Scientist: Here are the two chains. The target is an antitoxin Xre/MbcA/ParS toxin-binding domain-containing protein from Acidimicrobiales:
MSRTLAELEKRASAGAVGLARSVLEADIANRAFSDQVGPALTQADAARLLGRSEQAVSKDGRLLRVHRFDGRPVYPVFQFDGRRQRPGLAAVVRALARSVQPTTAASWLTAPNPQLADRRPVDALDDGDLDDVVAVAVRFADRMAV
And this is the starting binder, a 64-residue minibinder:
YKELREAIEKIEAKSPKAKYLKRKIIAILEKLENPEDLTEQDKKFQELNLRTYMSKFVKELAKE

Folding the sequences together gives this model.
């Protein structure tokens, strides 16, 4: 991080570096993300939970996978129900994937949503409202598209 | 956000991945510069996207 930020400092004005550092070093936002999204499993632990090899887990495009800064994949626990991914979660993740990064998808799935009666989308899935959650996710993805 | 976008526009990106990331960052910043069109919640989600793209961009630039 610091070596890479120093390279940015060579290429940009001091004011722009301050703004970029603020975005990259937002510790408060990272803590809020962790408090909302909750724990995540390593790839080995996700494989153990699902009864599959790590290779199978790493290639599974249905799973919500977030890469840590060090490059290691982690799998947010909220997506699992017992030893399986929550039914319907893959469809919602797919709807989000065209417009948002996995960290944003995890945050969206765990944030109260006015279009779902202030429920978190993951809770609305557990209530059986898959079609509603997918529709809301598609509309959100459309708003996020750049 | 305007100052950051203008600074990012000045940074030369050479690899195809760096060019892609630069384009995404600029597009997000343009939306954030016009917050009247965003709810506070949607602004927070765009800022989260921005952080992820910025992190990837800075890492990709270090490889050049």
């Amino acid at each position: 991080m610091s070596r890479t930020l120093a390279e940015l400092e060579k290429r940009a004005s001091a004011g722009a570096v301050g703004l970029a550092r603020s975005v990259l070093e937002a510790d408060i936002a990272n803590r809020a993300f962790s408090d909302q999204v909750g724990p995540a499993l390593t790839q080995a632990d996700a494989a153990r939970l699902l009864g599959r090899s790590e290779q199978a887990v790493s290639k599974d495009g249905r799973l919500l996978r977030v890469h840590r800064f060090d490059g290691r994949p982690v799998y947010p626990v909220f997506q699992f129900d017992g030893r399986r991914q929550r039914p319907g979660l893959a469809a919602v993740v797919r709807a989000l994937a065209r417009s948002v990064q996995p960290t944003t998808a995890a945050s969206w799935l765990t944030a109260p949503n006015p279009q779902l009666a202030d429920r978190r989308p993951v809770d609305a899935l557990d209530d059986g409202d898959l079609d509603d959650v997918v529709a809301v996710a598609v509309r959100f993805a459309d708003r996020m598209a750049v | 956000y305007k100052e950051l976008r203008e600074a990012i526009e000045k940074i030369e990106a050479k690899s195809p991945k760096a060019k892609y990331l630069k384009r995404k960052i600029i597009a997000i910043l343009e939306k954030l510069e016009n917050p009247e069109d965003l709810t506070e919640q949607d602004k927070k989600f765009q800022e989260l996207n921005l952080r992820t793209y910025m992190s990837k961009f800075v890492k990709e630039l270090a490889k050049e």
Where does the binder sit?

Colleague: Against three parts of the target: an early helical stretch from Thr4 to Asn30, the loop and helix from Ser99 to Trp108, and the tail from Phe140 to Val146. The binder's third helix does most of the work. Its Phe45 sits among the target's Thr104, Ser107, Trp108 and Phe140, while its Asn49 hydrogen-bonds around Ser99, Gln101 and Thr104. Helix 1 leans on the early stretch, and helix 2 meets Val146. Structures and outcomes alike are computed from models of the two chains together; nothing here is measured.

Scientist: The first candidate is Ile28→Leu/Asp42→Ser. In the parent, Ile28 on helix 2 packs against the target's Val146, and Asp42 on helix 3 forms a salt bridge with Arg143 and touches Met144. What happens?

Colleague: Predicted binding is greatly reduced, so the parent stays. The model no longer places the binder with any confidence, which leaves no new contacts to read. Serine has no charge to offer Arg143, a likely part of the problem, though the two substitutions are not separated.

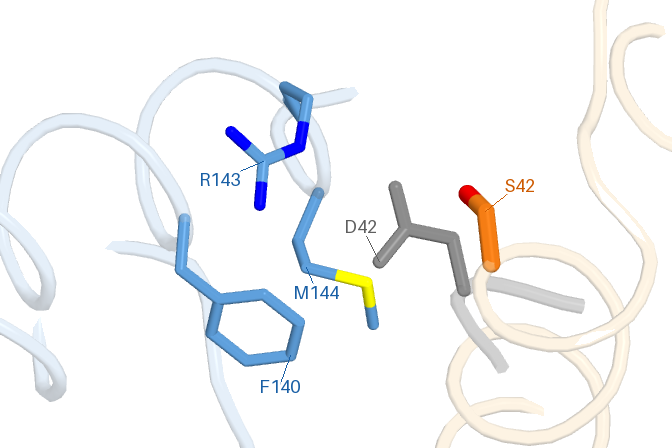
Close-up of Asp42→Ser, with the old side chain gray, the new one orange and the target's Phe140, Arg143 and Met144 blue. Here and below, any dashes link polar atoms that lie close in one sampled model; the text goes by what most predictions agree on, which may be fewer bonds.

Scientist: Next is Leu4→Met/Asp42→Leu. Leu4, on helix 1, packs on the target's Leu19 and Ala20; Asp42 has the same salt bridge as before.

Colleague: This candidate is far inferior by the score, and the parent is kept. Again the model cannot settle on a reliable pose. Leucine is greasy and uncharged, so it probably cannot replace an acid facing Arg143. Leu4→Met may contribute as well.

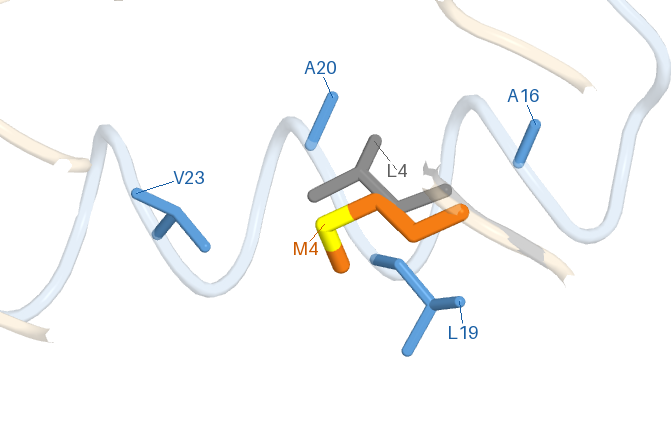
Close-up of Leu4→Met, the variant laid onto the earlier design's pose, with the target's Ala16, Leu19, Ala20 and Val23.

Scientist: Then a substitution that keeps the charge: Asp42→Glu, together with Glu64→Asp. Glu64, at the binder's C-terminal end, only grazes the target's Arg11.

Colleague: Predicted binding is greatly reduced here too, and the parent does not change. No trustworthy placement emerges. Glutamate is one carbon longer than aspartate, so charge alone may not be enough at position 42. The swap at 64 remains a possible contributor.

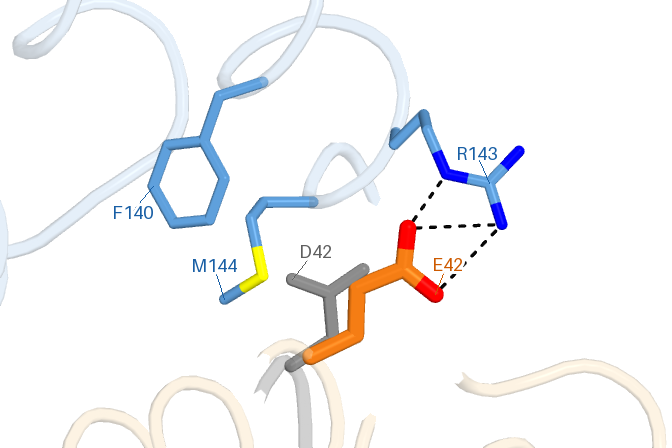
Close-up of Asp42→Glu, with the target's Phe140, Arg143 and Met144.

Scientist: What about Ala7→Lys/Glu64→Asp? Ala7 is on helix 1 and packs on the target's Ala16.

Colleague: Predicted binding is improved, and this candidate becomes the parent. Oddly, Lys7 holds no lasting contact with the target, and Asp64 still only brushes Arg11. Elsewhere, Asn49 now packs on Gln101 instead of Val100, and Val58 gains Leu8, while Leu4 loses Ala20 and Ile11 loses Leu8. These contacts don't clearly explain the gain, and the pair can't be split.

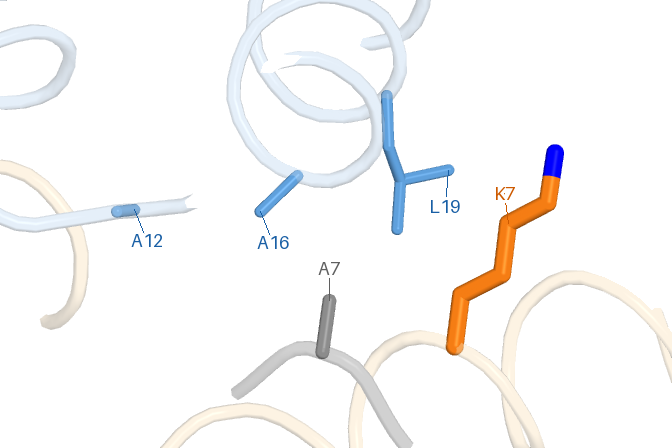
Close-up of Ala7→Lys, with the target's Ala12, Ala16 and Leu19.

Scientist: From that parent, Ile28→Thr alone. Ile28 still packs on the target's Val146.

Colleague: Predicted binding is unchanged, so the parent stays. Thr28 makes only slight contact with Val146. Phe45 and Asn49 pick up Met144, but Asp42 loses its packing there, Gln46 loses a hydrogen bond to that residue's backbone, and Tyr53 loses one to Gln101. The greasy contact at 28 seems to count for little by itself.

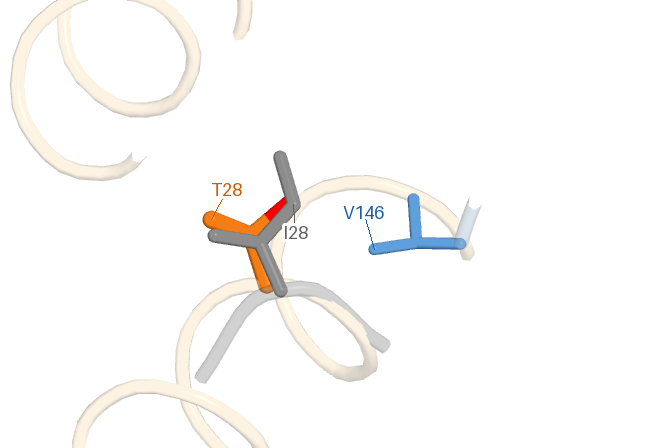
Close-up of Ile28→Thr, with the target's Val146.

Scientist: Another single substitution: Arg51→Gln. Arg51, on helix 3, lightly touches the target's Val23, Ala26 and Ala29.

Colleague: It makes no real difference by the score, and the parent is retained. Gln51 packs on Ala26, while Val58 lets go of Leu8. Arginine's charge has no acidic partner among these contacts, which may be why losing it costs nothing.

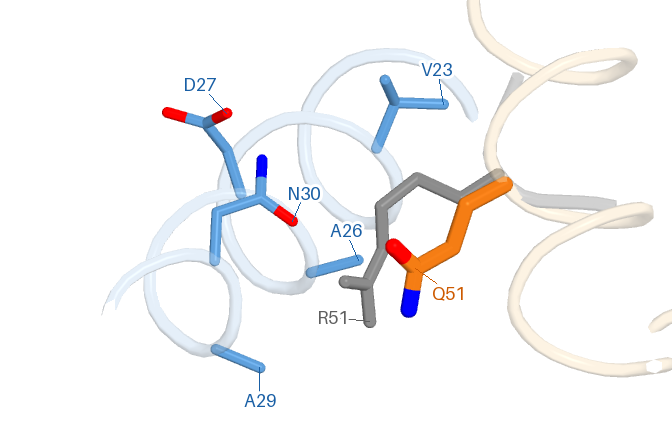
Close-up of Arg51→Gln, with the target's Val23, Ala26, Asp27, Ala29 and Asn30.

Scientist: Now Leu4→Phe/Phe45→Gln. Leu4 packs on the target's Leu19, and Phe45 is surrounded by Thr104, Ser107, Trp108 and Phe140.

Colleague: The candidate is far inferior by the score; the parent holds. Phe4 keeps Leu19. Gln45 hydrogen-bonds to Ser107, and its backbone bonds to Thr104, but of the old packing only Phe140 remains. Asn49 also loses hydrogen bonds to Thr104 and the backbone of Ser99. A polar chain is probably a poor substitute for an aromatic ring beside Trp108 and Phe140, although the pair is not separated.

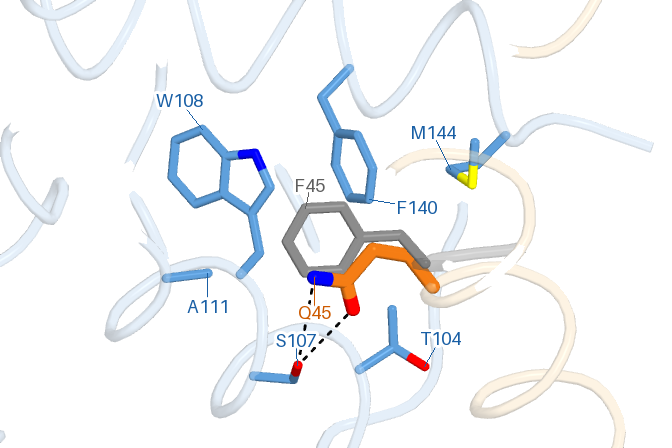
Close-up of Phe45→Gln, with the target's Thr104, Ser107, Trp108, Ala111, Phe140 and Met144.

Scientist: Thr52→Ser next, by itself. Thr52 is on helix 3 and packs on the target's Gln101.

Colleague: Predicted binding is improved, and Ser52 enters the parent. It still packs on Gln101 and now hydrogen-bonds to it as well; farther along, Ala62 reaches Thr4. Serine keeps the hydroxyl and drops a methyl group, which may suit a tight polar spot.

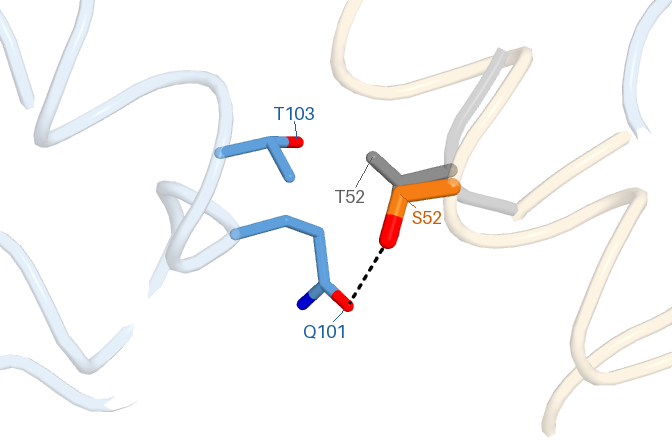
Close-up of Thr52→Ser, with the target's Gln101 and Thr103.

Scientist: A triple: Arg51→Met/Val58→Thr/Leu61→Pro. Val58 packs on the target's Thr4, Leu8 and Ala20. Arg51 and Leu61 make only light contact, Leu61 with Glu7, Leu8 and Arg11.

Colleague: Predicted binding is reduced, and the parent stays. The binder shifts, and none of the three new residues keeps a steady contact. Leu4 loses Leu19, Asn49 loses its packing on Gln101 and Ala62 loses Thr4, against one gain, Asp42 packing on Arg143. Proline tends to disrupt helices, so Leu61→Pro is a suspect, but the triple doesn't single it out.

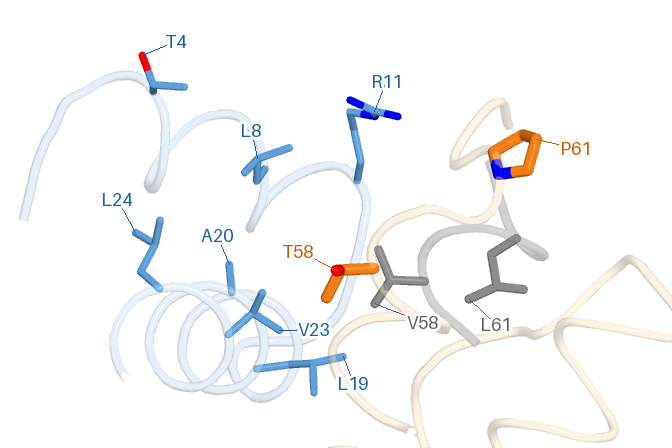
Close-up of Val58→Thr and Leu61→Pro, with the target's Thr4, Leu8, Arg11, Leu19, Ala20, Val23 and Leu24.

Scientist: Same region, different choices: Lys14→Glu/Arg51→Lys/Val58→Leu. Lys14 touches nothing on the target, Arg51 grazes Val23 and Ala29, and Val58 packs as before.

Colleague: Predicted binding is unchanged, so nothing is carried forward. Lys51 hydrogen-bonds to the target's Asn30, and Leu58 keeps Leu8 and Ala20 but gives up Thr4. Asp64 loses a salt bridge with Arg11. Leucine is still greasy, which probably helps it hold on at position 58.

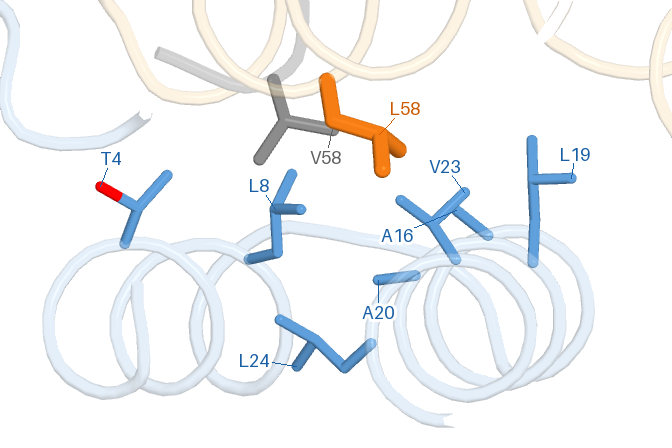
Close-up of Val58→Leu, with the target's Thr4, Leu8, Ala16, Leu19, Ala20, Val23 and Leu24.

Scientist: Ile11→Lys/Ala27→Tyr/Leu48→Phe. What do the old residues touch?

Colleague: Ile11 packs on the target's Ala12, Ala27 on Val146 and Leu48 on Thr104. With all three replaced, predicted binding is greatly reduced and the parent remains. The model finds no dependable pose. Two of the new side chains are much bulkier and the third brings a charge to a greasy contact; any of them could be at fault.

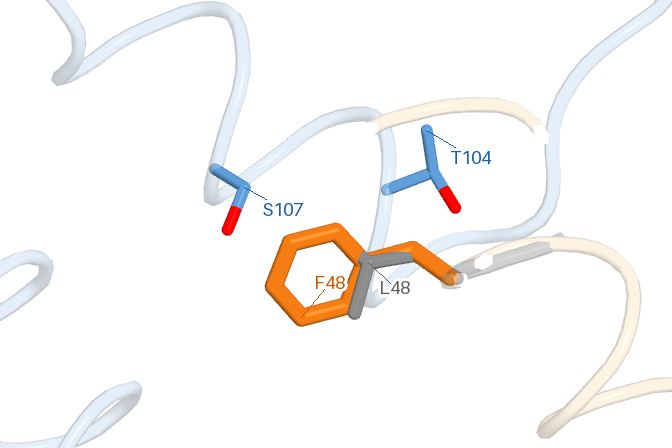
Close-up of Leu48→Phe, with the target's Thr104 and Ser107.

Scientist: Glu12→Ser/Tyr53→Asp/Ala62→Ser. Glu12 barely reaches the target's Arg11, Tyr53 packs on Gln101 and hydrogen-bonds to it, and Ala62 packs on Thr4.

Colleague: This one is inferior by the score, and the parent is kept. Asp53 keeps the hydrogen bond to Gln101 but not the packing. Ser62 holds Thr4 and adds Glu7, Ser12 touches nothing, and Lys59 loses its hydrogen bond to the backbone of Phe69. The missing tyrosine ring is a plausible cause, but not an isolated one.

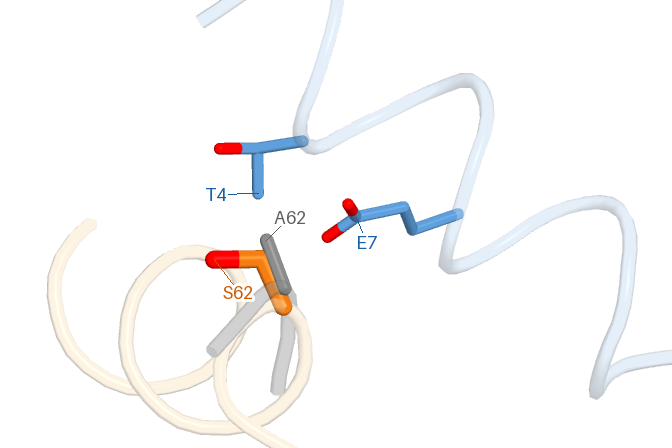
Close-up of Ala62→Ser, with the target's Thr4 and Glu7.

Scientist: Asn49→His/Leu61→Asn/Lys63→Gln. Asn49's side chain hydrogen-bonds to the target's Thr104 and to the backbone of Ser99 and Gln101, and its own backbone bonds to Thr104. Leu61 makes light contact, Lys63 none.

Colleague: Predicted binding is greatly reduced, and the parent is unaltered. The binder moves. His49 packs on Val100, Gln101, Thr104 and Met144, yet of the hydrogen bonds only the one to Gln101's backbone survives. Leu4 loses Leu19, and Gln46 loses the backbone of Met144. Histidine is larger than asparagine and probably cannot satisfy the same set of partners, though the other two substitutions may add to the damage.

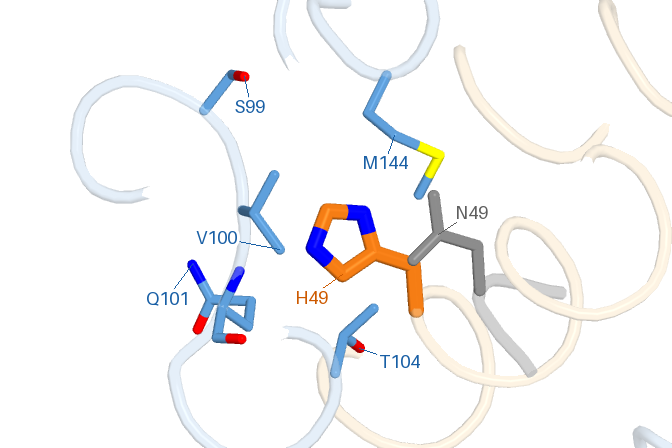
Close-up of Asn49→His, with the target's Ser99, Val100, Gln101, Thr104 and Met144.

Scientist: Arg51→Gln returns, now with Val58→Ala and Asp64→Glu. Val58 packs on the target's Thr4, Leu8 and Ala20, and Asp64 has its salt bridge with Arg11.

Colleague: Predicted binding is improved, and all three substitutions enter the parent. Ala58 packs on Thr4, Glu7 and Leu8. Lys7 now hydrogen-bonds to the backbone of Gly15, and Leu61's backbone bonds to Arg11, while Glu64 only grazes Arg11. Arg51→Gln changes nothing on its own in an earlier parent, so the smaller residue at 58 may matter more, but that is not isolated.

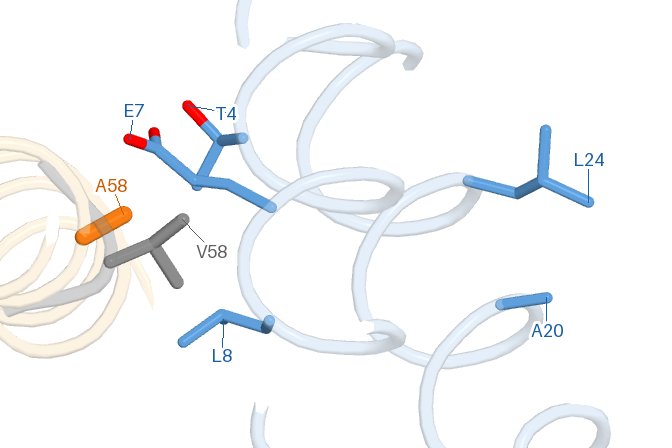
Close-up of Val58→Ala, with the target's Thr4, Glu7, Leu8, Ala20 and Leu24.

Scientist: Phe45→Leu, alone this time. Phe45 still packs on the target's Thr104, Ser107, Trp108 and Phe140.

Colleague: Predicted binding is reduced, so Phe45 stays. Leu45 keeps Thr104 and Phe140 but loses Ser107 and Trp108. Lys7 also drops its hydrogen bond to Gly15, while Met54 gains Leu19. Leucine is greasy but smaller and not aromatic, which probably leaves this pocket less well filled.

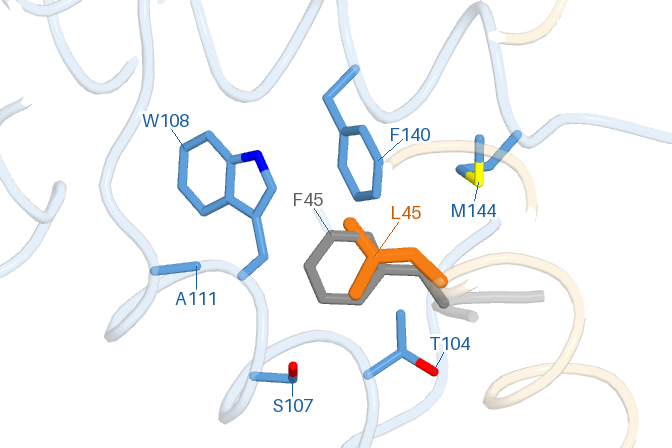
Close-up of Phe45→Leu, with the target's Thr104, Ser107, Trp108, Ala111, Phe140 and Met144.

Scientist: Ser55→Asn, where the serine lightly touches the target's Thr4 and Phe69?

Colleague: Predicted binding is unchanged, and the parent is not replaced. Asn55 brushes Val23 and Phe69, Met54 gains Leu19 and Ile11 loses Ala12. One polar residue replaces another at a spot with little contact, so a flat result is unsurprising.

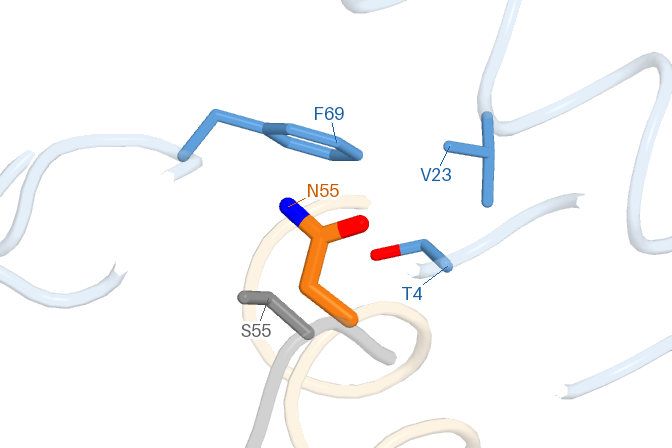
Close-up of Ser55→Asn, with the target's Thr4, Val23 and Phe69.

Scientist: Ile28→Leu/Ala58→Pro. Ile28 packs on the target's Val146, and Ala58 on Thr4, Glu7 and Leu8.

Colleague: The candidate is inferior by the score, and the parent stands. Leu28 keeps Val146, but Pro58 has no steady contact and the binder shifts. Leu4 loses Leu19, and Lys7 loses Gly15 entirely. Proline's poor fit within a helix is the likelier cause, given that position 28 keeps its contact.

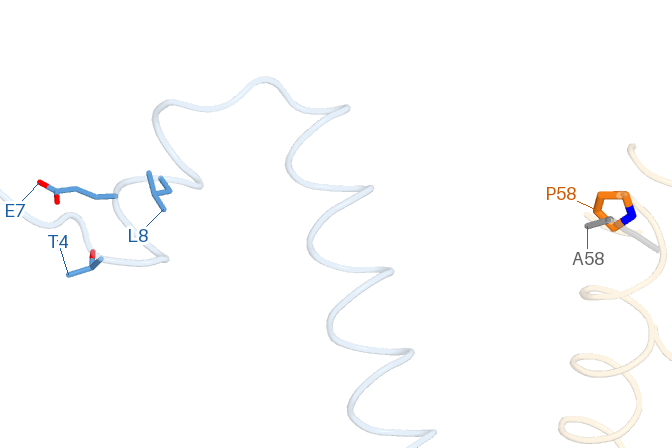
Close-up of Ala58→Pro, with the target's Thr4, Glu7 and Leu8.

Scientist: Gln46→Met/Asn49→Ser. Gln46 packs on the target's Met144 and hydrogen-bonds to its backbone; Asn49 has its full set of hydrogen bonds.

Colleague: Predicted binding is greatly reduced, and the parent is retained. Met46 still packs on Met144 without the hydrogen bond, and Ser49 scarcely meets Thr104. Leu4 and Lys7 lose their contacts on the early helices too. Serine is probably too short to replace asparagine here, but the loss at 46 is mixed in.

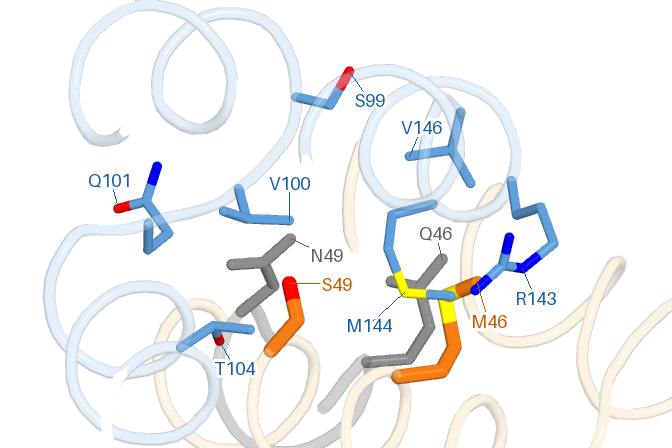
Close-up of Asn49→Ser and Gln46→Met, with the target's Ser99, Val100, Gln101, Thr104, Arg143, Met144 and Val146.

Scientist: And Phe45→Ile, again alone, with the same four target neighbors around the phenylalanine?

Colleague: Predicted binding is greatly reduced, and the parent keeps Phe45. The model finds no convincing pose. Isoleucine, like leucine, lacks the aromatic ring; why it fares worse than leucine, the contacts cannot say.

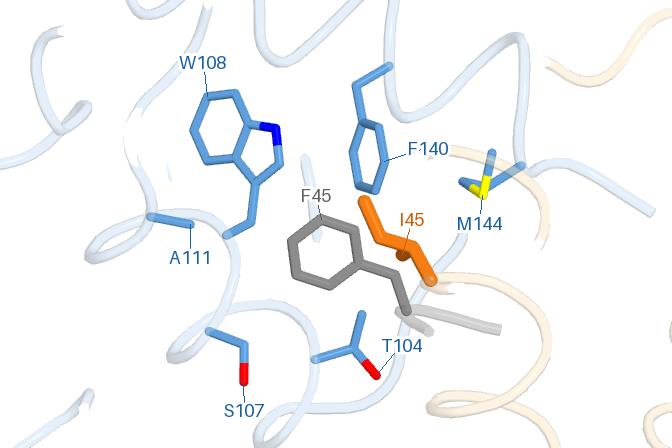
Close-up of Phe45→Ile, with the target's Thr104, Ser107, Trp108, Ala111, Phe140 and Met144.

Scientist: So which design is the best overall?

Colleague: The parent that came out of the Arg51→Gln/Val58→Ala/Asp64→Glu candidate. It differs from the start by Ala7→Lys, Arg51→Gln, Thr52→Ser and Val58→Ala, with position 64 back to glutamate. By the score it is far superior to the start, and its modeled interface is confident.
Final design:
YKELREKIEKIEAKSPKAKYLKRKIIAILEKLENPEDLTEQDKKFQELNLQSYMSKFAKELAKE

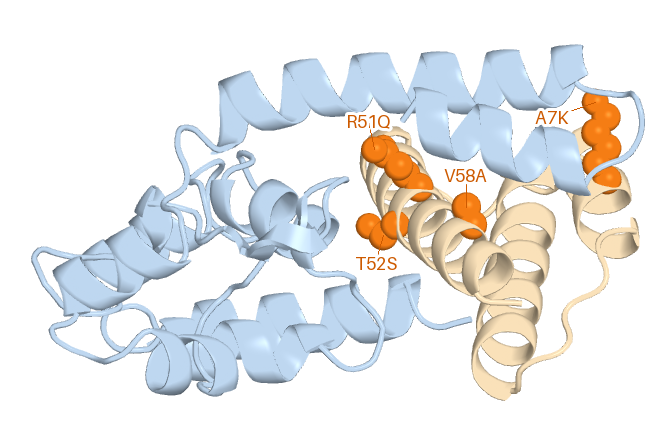
The whole final complex, target pale blue and binder pale orange, with the side chains that differ from the start as orange spheres.

Scientist: What does this target want from a binder?

Colleague: The predictions favor a third helix with three anchors. At 45 they favor phenylalanine, against the target's Thr104, Ser107, Trp108 and Phe140: leucine and isoleucine both lose ground alone, and glutamine does in a pair. At 49 they favor asparagine, for its hydrogen bonds around Ser99, Gln101 and Thr104; histidine and serine both fail, though in company. At 42 they favor aspartate facing Arg143. Serine, leucine and even glutamate all fail there, again always with a second substitution.

Scientist: And around those anchors?

Colleague: Small residues look useful where helix 3 runs close to the target. Serine at 52 is a clear single gain beside Gln101. Alanine at 58 belongs to an improved triple, while leucine there sits in an unchanged one. Lysine at 7 arrives in an improved pair and later reaches Gly15's backbone. Positions 28, 51 and 55 are more forgiving, since threonine, glutamine and asparagine there each leave the prediction flat.

Scientist: What should be avoided?

Colleague: Trading away the ring at 45, the amide at 49 or the short acid at 42. Proline late in helix 3 is also a poor bet: both candidates carrying it are reduced and shift on the target, though neither tests it alone. Whether any of these designs truly binds remains unknown.